The starting design is a nanobody directed at a nucleotidyltransferase domain-containing protein from Deinococci. Nothing here rests on binding measurements: every structure and every effect is a prediction.

Target sequence: MFNLERASEQAREHRVKRLELFGSAARGTPNPGDYDFLVEFEPLPPLEHGRMYLGLLDALEKLCDAKVDLLERTAIQNPYFLSAIEADRKVLYAA

Starting nanobody: QVQLVESGGSLVQPGGSLRLSCAASGRTYGIFHVGWFRQAPGKEREFVAAIDWIDGSTNYADSAKGRFTLSRDNTKNTVYLQMNSLKPDDTAVYYCAASRFGGSGELEFEFGYWGQGTQVTVSS

Co-folded model of the target and the binder:
């Protein structure tokens, strides 16, 4: 079961600047099956960036006991996608 | 979940050209890198080329530089690898791969999604 406080701890431990939940889990859908997160890391060298991303992904999958889509905010170029999720987005951590 | 499907692998003569395609489907939003790796019989899988989906920059292994060109068509979520001046040493199964984070874009462990592979054979 999802735990907001533990998700914030993991974000802090993985050099995250901002972490948001969106999609069906953010809307409160029972048993969502997948969890969707939007993440921004502090500036990191590429290898360290990869370590933080993969560590956070593993931690969130364990916390959610479900599959996680972990999307970097900078990788999302489609403005219609961003607009479509705006009403659902919930900030879980901001540094 | 991202699915990747390669196509275009074939038998060609040395010096020939071939174009590989990689079509991405499913949850394609948030892809950061798409790249090609290859594995020859009895060898470890090696990096060939990758494109950064955000800024379009490309990176090539030394063995590919000057002969291979990556390009993309964002309207179809497709990446192309144009291979020219093919050599017998280029014989391998070519795999398309994708990542969702801003790493180096050339290390195998960074790529979480892989296609089935397409066979390229360069032989006289």
């Amino acid at each position: 079961m999802f735990n907001l406080e533990r998700a914030s701890e993991q974000a802090r431990e993985h050099r995250v600047k901002r972490l948001e939940l969106f999609g069906s889990a953010a809307r409160g859908t029972p048993n969502p099956g997948d969890y969707d997160f939007l993440v921004e890391f502090e500036p990191l060298p590429p290898l360290e960036h990869g370590r933080m991303y993969l560590g956070l992904l593993d931690a969130l999958e364990k916390l959610c006991d479900a599959k996680v889509d972990l999307l970097e905010r900078t990788a999302i170029q489609n403005p219609y996608f961003l607009s479509a999720i705006e009403a659902d987005r919930k900030v879980l951590y901001a540094a | 979940q991202v699915q990747l499907v390669e196509s275009g692998g074939s038998l060609v003569q040395p010096g020939g050209s071939l174009r590989l395609s990689c079509a991405a489907s499913g949850r394609t939003y948030g892809i950061f890198h798409v790249g090609w790796f290859r594995q020859a019989p009895g060898k470890e899988r090696e990096f060939v080329a990758a494109i950064d989906w955000i800024d379009g920059s490309t990176n090539y292994a030394d063995s590919a530089k000057g002969r291979f060109t990556l390009s993309r068509d964002n309207t179809k979520n497709t990446v192309y690898l144009q291979m020219n001046s093919l050599k017998p040493d280029d014989t391998a199964v070519y795999y398309c791969a994708a990542s969702r984070f801003g790493g180096s874009g050339e290390l195998e462990f960074e790529f979480g999604y892989w296609g089935q592979g397409t066979q390229v054979t360069v032989s006289s």

Residues are numbered sequentially along each chain, without an antibody numbering scheme. All three binding loops reach the target. In CDR1, Arg27 forms salt bridges with the target's Asp34, Asp36 and Asp69, Tyr29 rests on Leu71 and Phe81, and Phe32 lies against Glu72 and Ala75. In CDR2, Ile54 touches the target's Ala75 and makes a backbone hydrogen bond to Gln77. In CDR3, Arg100 pairs with the target's Asp69 and leans on Leu71, while Phe101 covers Gly50, Tyr53, Leu54 and Glu72. The binder's Gly102 hydrogen-bonds through its backbone to His49 and Glu72, and its Phe109 meets Leu47 and Leu54 on a target helix.

Each candidate carries one or more swaps and is compared with the parent, the best design up to that point.

Would Y29N be considered an affinity-maturing change? No, it is predicted to erode affinity sharply. The tyrosine ring in CDR1 covers the target's Leu71 and Phe81, and with the smaller, polar asparagine the candidate finds no reliable pose. This parent may depend on that hydrophobic cover.

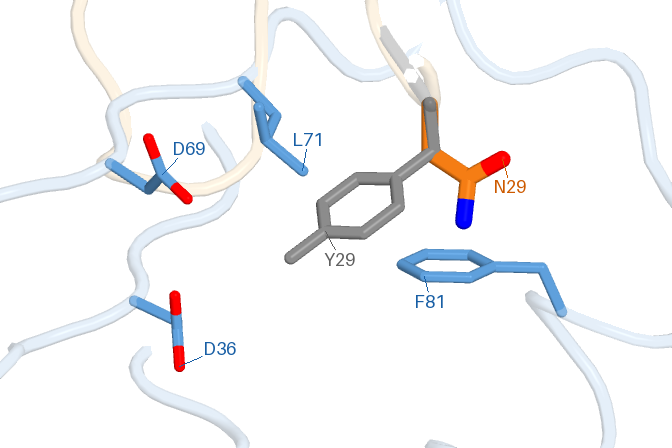
Y29N overlaid on the parent's pose near the target's Asp36, Asp69, Leu71 and Phe81, with the old side chain gray, the new one orange and target residues blue. Only one of the repeated predictions is pictured each time, with dashes for its possible hydrogen bonds; a bond that most other predictions lack is treated as absent in the text.

Does G103D make the binder–target association less stable? Yes, the modelled association becomes far less stable. Gly103 in CDR3 only grazes the target's Pro46, and the aspartate version cannot be placed with confidence. So light a contact explains little, but the loop may need glycine's flexibility or lack room for a charged group.

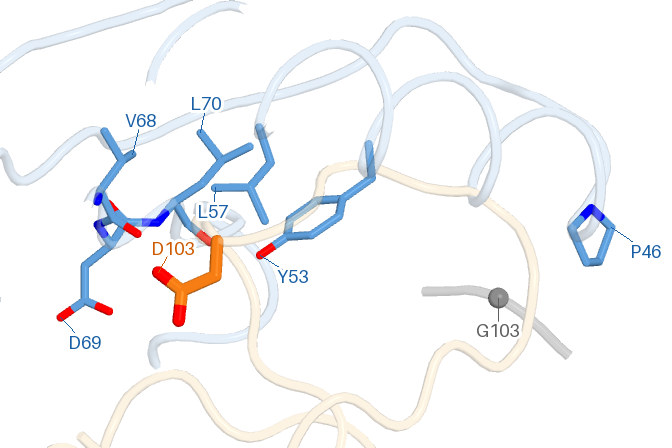
G103D overlaid on the parent's pose, with the target's Pro46, Tyr53, Leu57 and Asp69.

What does F101Y+F109H do to binding? It weakens predicted binding. Both CDR3 rings lie against the target helix bearing Leu54, and no dependable pose remains once they change. An added hydroxyl and a polar imidazole could each sit awkwardly on that surface, though the pair cannot tell us which matters.

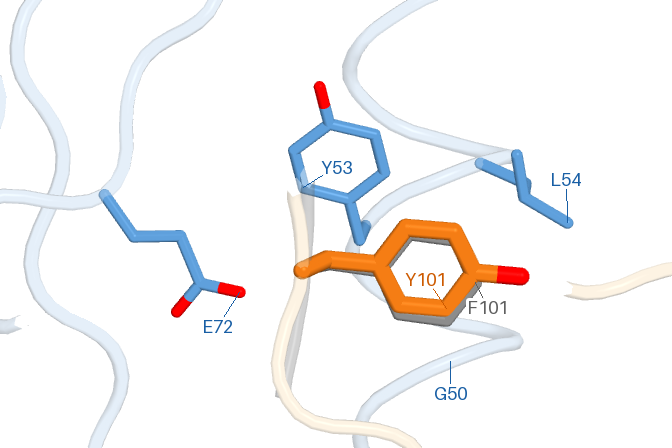
F101Y beside the target's Gly50, Tyr53, Leu54 and Glu72.

Would I54V+G102K count as affinity maturation? Yes, it matures affinity in the prediction. Val54 in CDR2 is one carbon shorter than isoleucine, yet keeps the contact with the target's Ala75 and the backbone bond to Gln77. Lys102 in CDR3 retains the backbone bond to the target's Glu72 but loses the one to His49, and the binder's Phe109 leaves Leu47. These contacts do not account for the gain, and neither swap can claim it alone. Both pass into the new parent.

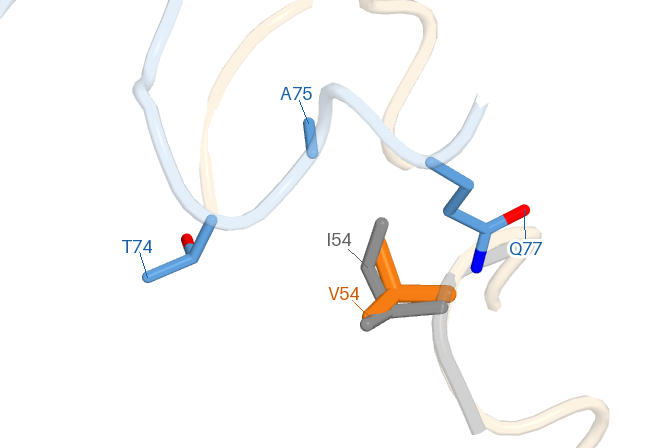
I54V with the target's Thr74, Ala75 and Gln77.

Does R27V make the association less stable? Yes, it is predicted to become less stable. In the parent, Arg27 reaches from CDR1 to form salt bridges with the target's Asp36 and Asp69. Valine is short and uncharged, and merely brushes Asp69. The binder's Lys102 also loses its bond to Glu72. The likely lesson is that this acidic patch favors a long, positive side chain.

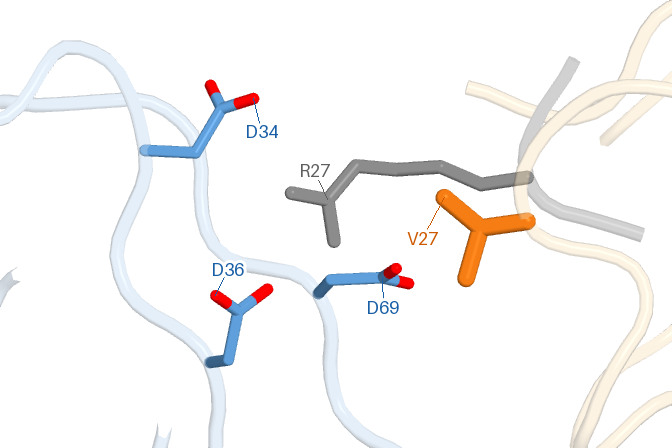
R27V facing the target's Asp34, Asp36 and Asp69.

What does G30F do to binding? It greatly weakens computed binding. Gly30 in CDR1 makes only glancing contact with the target's Ala75 and Ile76, and the candidate has no convincing pose. A light touch need not mean spare room: the ring may crowd the interface or disturb a backbone shape that glycine allows.

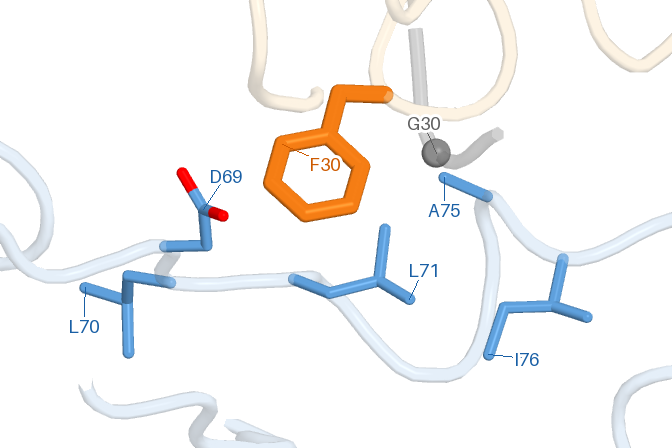
G30F near the target's Leu71, Ala75 and Ile76.

Is R27D+Y29F+G103A an affinity-maturing combination? No, predicted affinity falls. In CDR1, Asp27 holds no lasting contact, while Phe29 keeps the target's Phe81 and adds Asn78. In CDR3, Ala103 just skims the target's Pro46 and Gly50. Replacing salt bridges with a negative charge near aspartates is the natural suspect, consistent with R27V, although the three swaps are not separated.

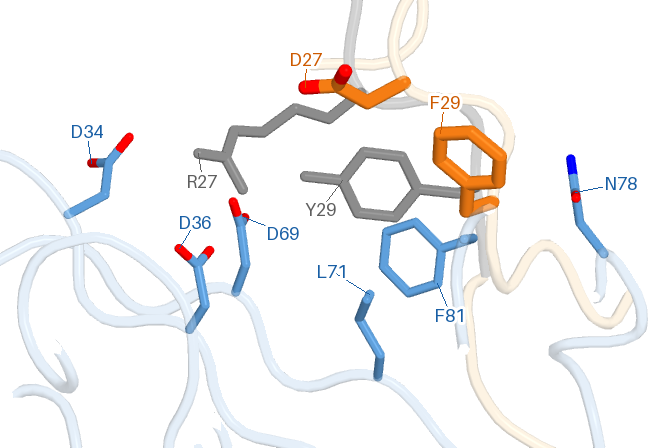
Y29F and R27D with the target's Asp34, Asp36, Asp69, Leu71, Asn78 and Phe81.

Does R100F destabilize the association? Yes, the predicted association is much less stable. Arg100 in CDR3 lies on the target's Leu71, which might seem to invite a hydrophobic ring, yet no trustworthy pose emerges. Arginine offers a flexible hydrocarbon stem with a charged tip, and that tip paired with the target's Asp69 in the starting design. A rigid, neutral ring probably cannot fill both roles.

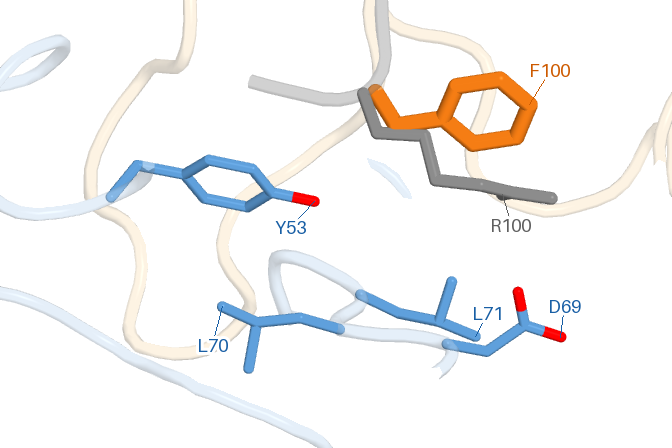
R100F overlaid on the parent's pose beside the target's Tyr53, Asp69, Leu70 and Leu71.

What does V54I+R100N+K102L do to binding? It weakens modelled binding severely. The parent's contacts from these positions, with the target's Ala75, Gln77, Leu71 and Glu72, give way to an uncertain pose. Isoleucine already sat at position 54 in the starting design, so suspicion leans toward CDR3, which loses two positive charges near acidic target residues.

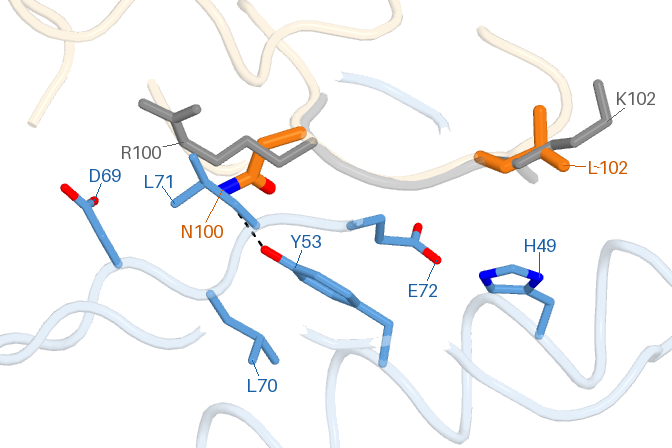
R100N and K102L among the target's His49, Tyr53, Asp69, Leu71 and Glu72.

Would R27I+G103Q+S104T mature affinity? No, it is expected to erode affinity heavily. Isoleucine cannot reproduce Arg27's salt bridges to the target's aspartates, and the two CDR3 swaps add bulk where the loop only just reaches Pro46. The candidate lacks a reliable pose. Earlier losses involving positions 27 and 103 make either a plausible cause.

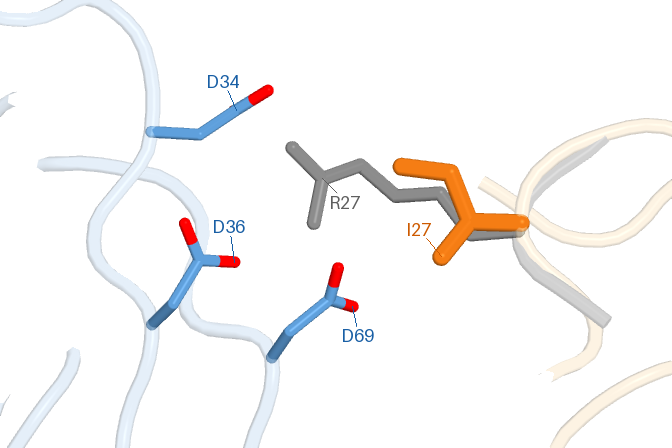
R27I overlaid on the parent's pose at the target's Asp34, Asp36 and Asp69.

Does F101N make the association less stable? No, it becomes far more stable in the prediction. Phe101 in CDR3 touches the target's Gly50, Tyr53, Leu54 and Glu72, whereas asparagine keeps only Tyr53. Elsewhere, the binder's Gln1 gains a hydrogen bond to Asp69, and its Arg27 regains the salt bridge to Asp34 while ceasing to press against Asp69. Perhaps removing the bulky ring lets the whole nanobody settle more comfortably. A residue with many contacts is not necessarily the best fit, and Asn101 joins the parent.

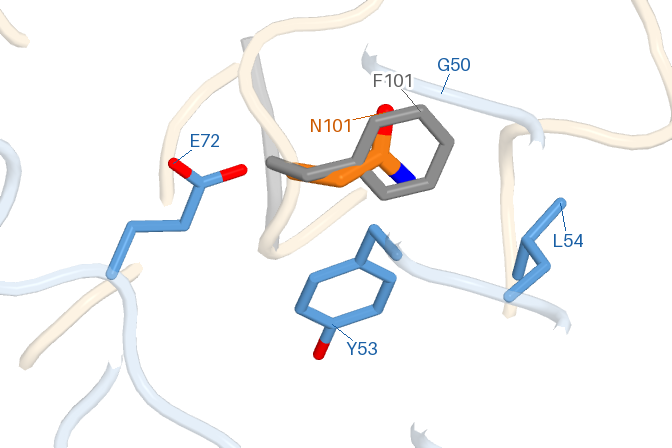
F101N with the target's Gly50, Tyr53, Leu54 and Glu72.

What does V54Q+K102D do to binding? It weakens predicted binding drastically. Val54 rests on the target's Ala75, and Lys102 now leans on His49 while bonding through its backbone to Glu72. The candidate cannot be positioned with any certainty. Glutamine may be too long and polar for the Ala75 contact, aspartate may repel Glu72, or both may contribute.

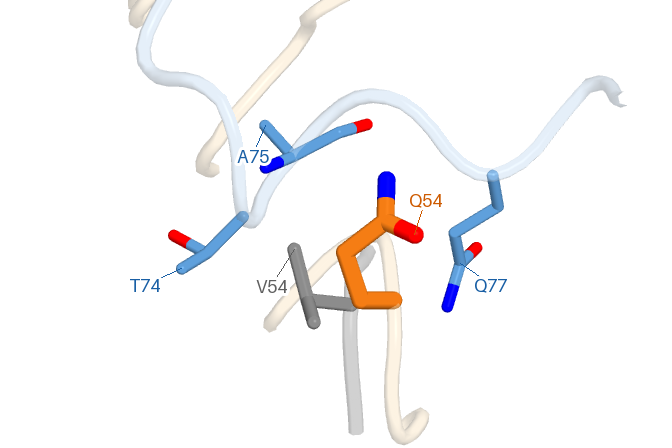
V54Q overlaid on the parent's pose by the target's Thr74, Ala75 and Gln77.

Would R100Q+N101S+K102L be considered affinity-maturing? No, computed affinity drops steeply. These swaps rewrite the CDR3 stretch that meets the target's Leu71, Tyr53, His49 and Glu72, leaving no credible pose. Once again a large loss accompanies the removal of Arg100, although the neighboring swaps could share the blame.

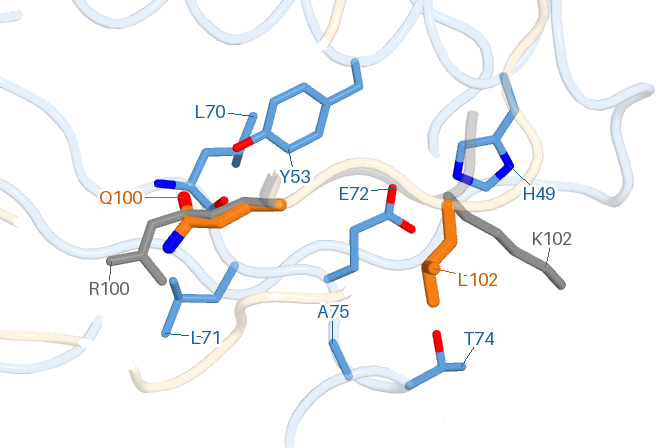
R100Q and K102L overlaid on the parent's pose, with the target's His49, Tyr53, Leu71 and Glu72.

Does Y29N+K102G make the association less stable? No, the modelled association becomes more stable. Asn29 gives up the target's Leu71 but stays against Phe81. The restored Gly102 trades side-chain contact with His49 for a backbone bond to it, and keeps the bond to Glu72. Recall that Y29N fared very poorly in the starting design. This candidate differs from that one only by Val54 and Asn101, so the effect of Asn29 apparently depends on the rest of the binder. We cannot say which of the two new swaps supplies the gain, and both go forward.

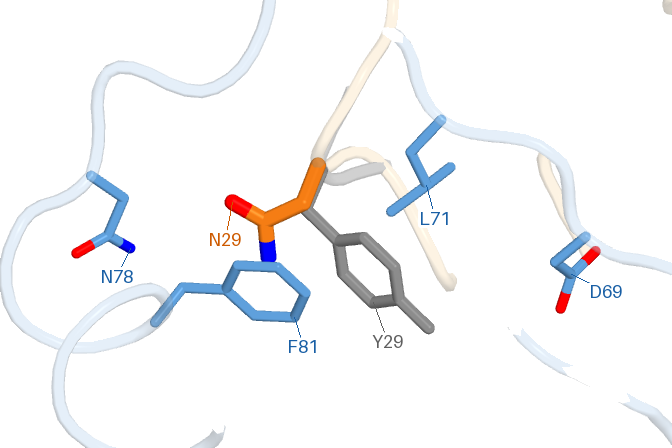
Y29N near the target's Asp69, Leu71, Asn78 and Phe81.

What does D52N+F109V+F111Y do to binding? It strengthens predicted binding. In CDR3, Val109 keeps the target's Leu54 but releases Leu47 and Arg51, which phenylalanine touches in the parent. Positions 52 in CDR2 and 111 in CDR3 have no steady hold on the target before or after. New contacts appear elsewhere, from the binder's Arg27 to Phe22, Val54 to Thr74 and Arg100 to Asp69. A smaller side chain at 109 may permit closer seating, or the other swaps may reshape the loops. All three enter the parent.

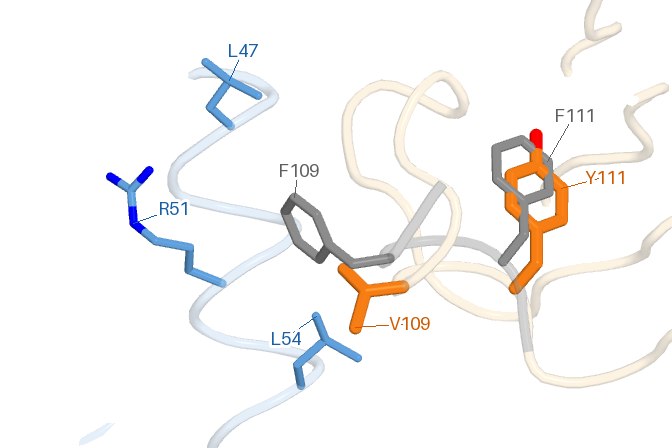
F109V and F111Y with the target's Leu47, Arg51 and Leu54.

Would V54H+G102P be an affinity-maturing change? No, it is predicted to erode affinity badly, and the pose becomes unreliable. Histidine puts a polar ring where Val54 fits against the target's Thr74 and Ala75. Proline stiffens CDR3 and removes the backbone NH at the position that bonds to the target's Glu72. Either could explain the loss.

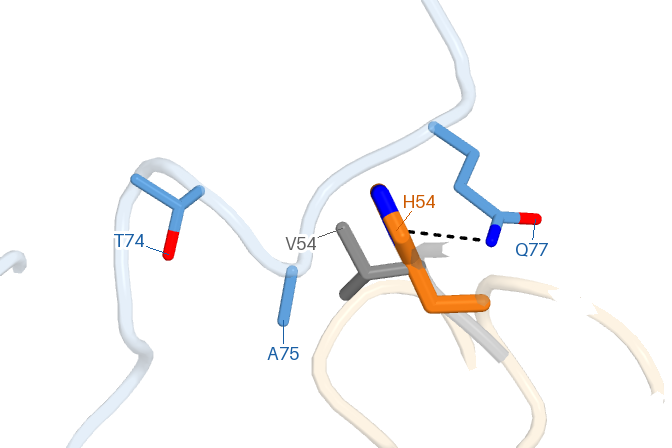
V54H beside the target's Thr74, Ala75 and Gln77.

The best design overall is therefore the one carrying Y29N+D52N+I54V+F101N+F109V+F111Y. Its predicted binding is far better than that of the starting design, and its interface is modelled with confidence.

Final nanobody: QVQLVESGGSLVQPGGSLRLSCAASGRTNGIFHVGWFRQAPGKEREFVAAINWVDGSTNYADSAKGRFTLSRDNTKNTVYLQMNSLKPDDTAVYYCAASRNGGSGELEVEYGYWGQGTQVTVSS

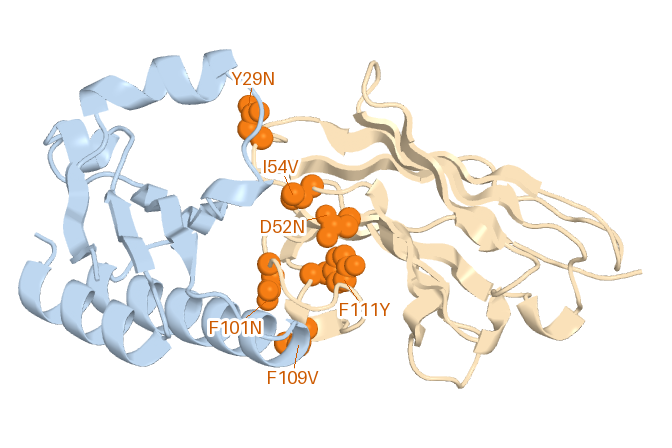
The whole final complex, with the target pale blue, the binder pale orange and side chains that differ from the start as orange spheres.

So what does this target want from a binder? The predictions favor long, positive side chains at its acidic strands: Arg27 pairs with the target's Asp36 and Asp69 and touches Phe22, while Arg100 pairs with Asp69 and lies along Tyr53 and Leu71. Every candidate that replaces either arginine does worse.

Around those anchors, the predictions mostly favor modest side chains. The clearest case is Asn101, which ends up against the target's Tyr53 and hydrogen-bonded to the backbone of Gly50. Compact hydrophobic residues suit position 54, at the target's Thr74 and Ala75, and position 109, at Leu54, though both valines arrive alongside other swaps. The binder's backbone supplies bonds from Val54 to Gln77 and from Gly102 to Glu72. Asn29 serves against the target's Phe81, but only in the later background, and Phe32, never varied, keeps its ring on Glu72 and Ala75.

The predictions argue against a bulky ring at binder position 30 and an acid at 103, where glycine remains the safer choice. On the weaker evidence of combined swaps, they also discourage larger polar residues at 54 and aspartate, leucine or proline at 102.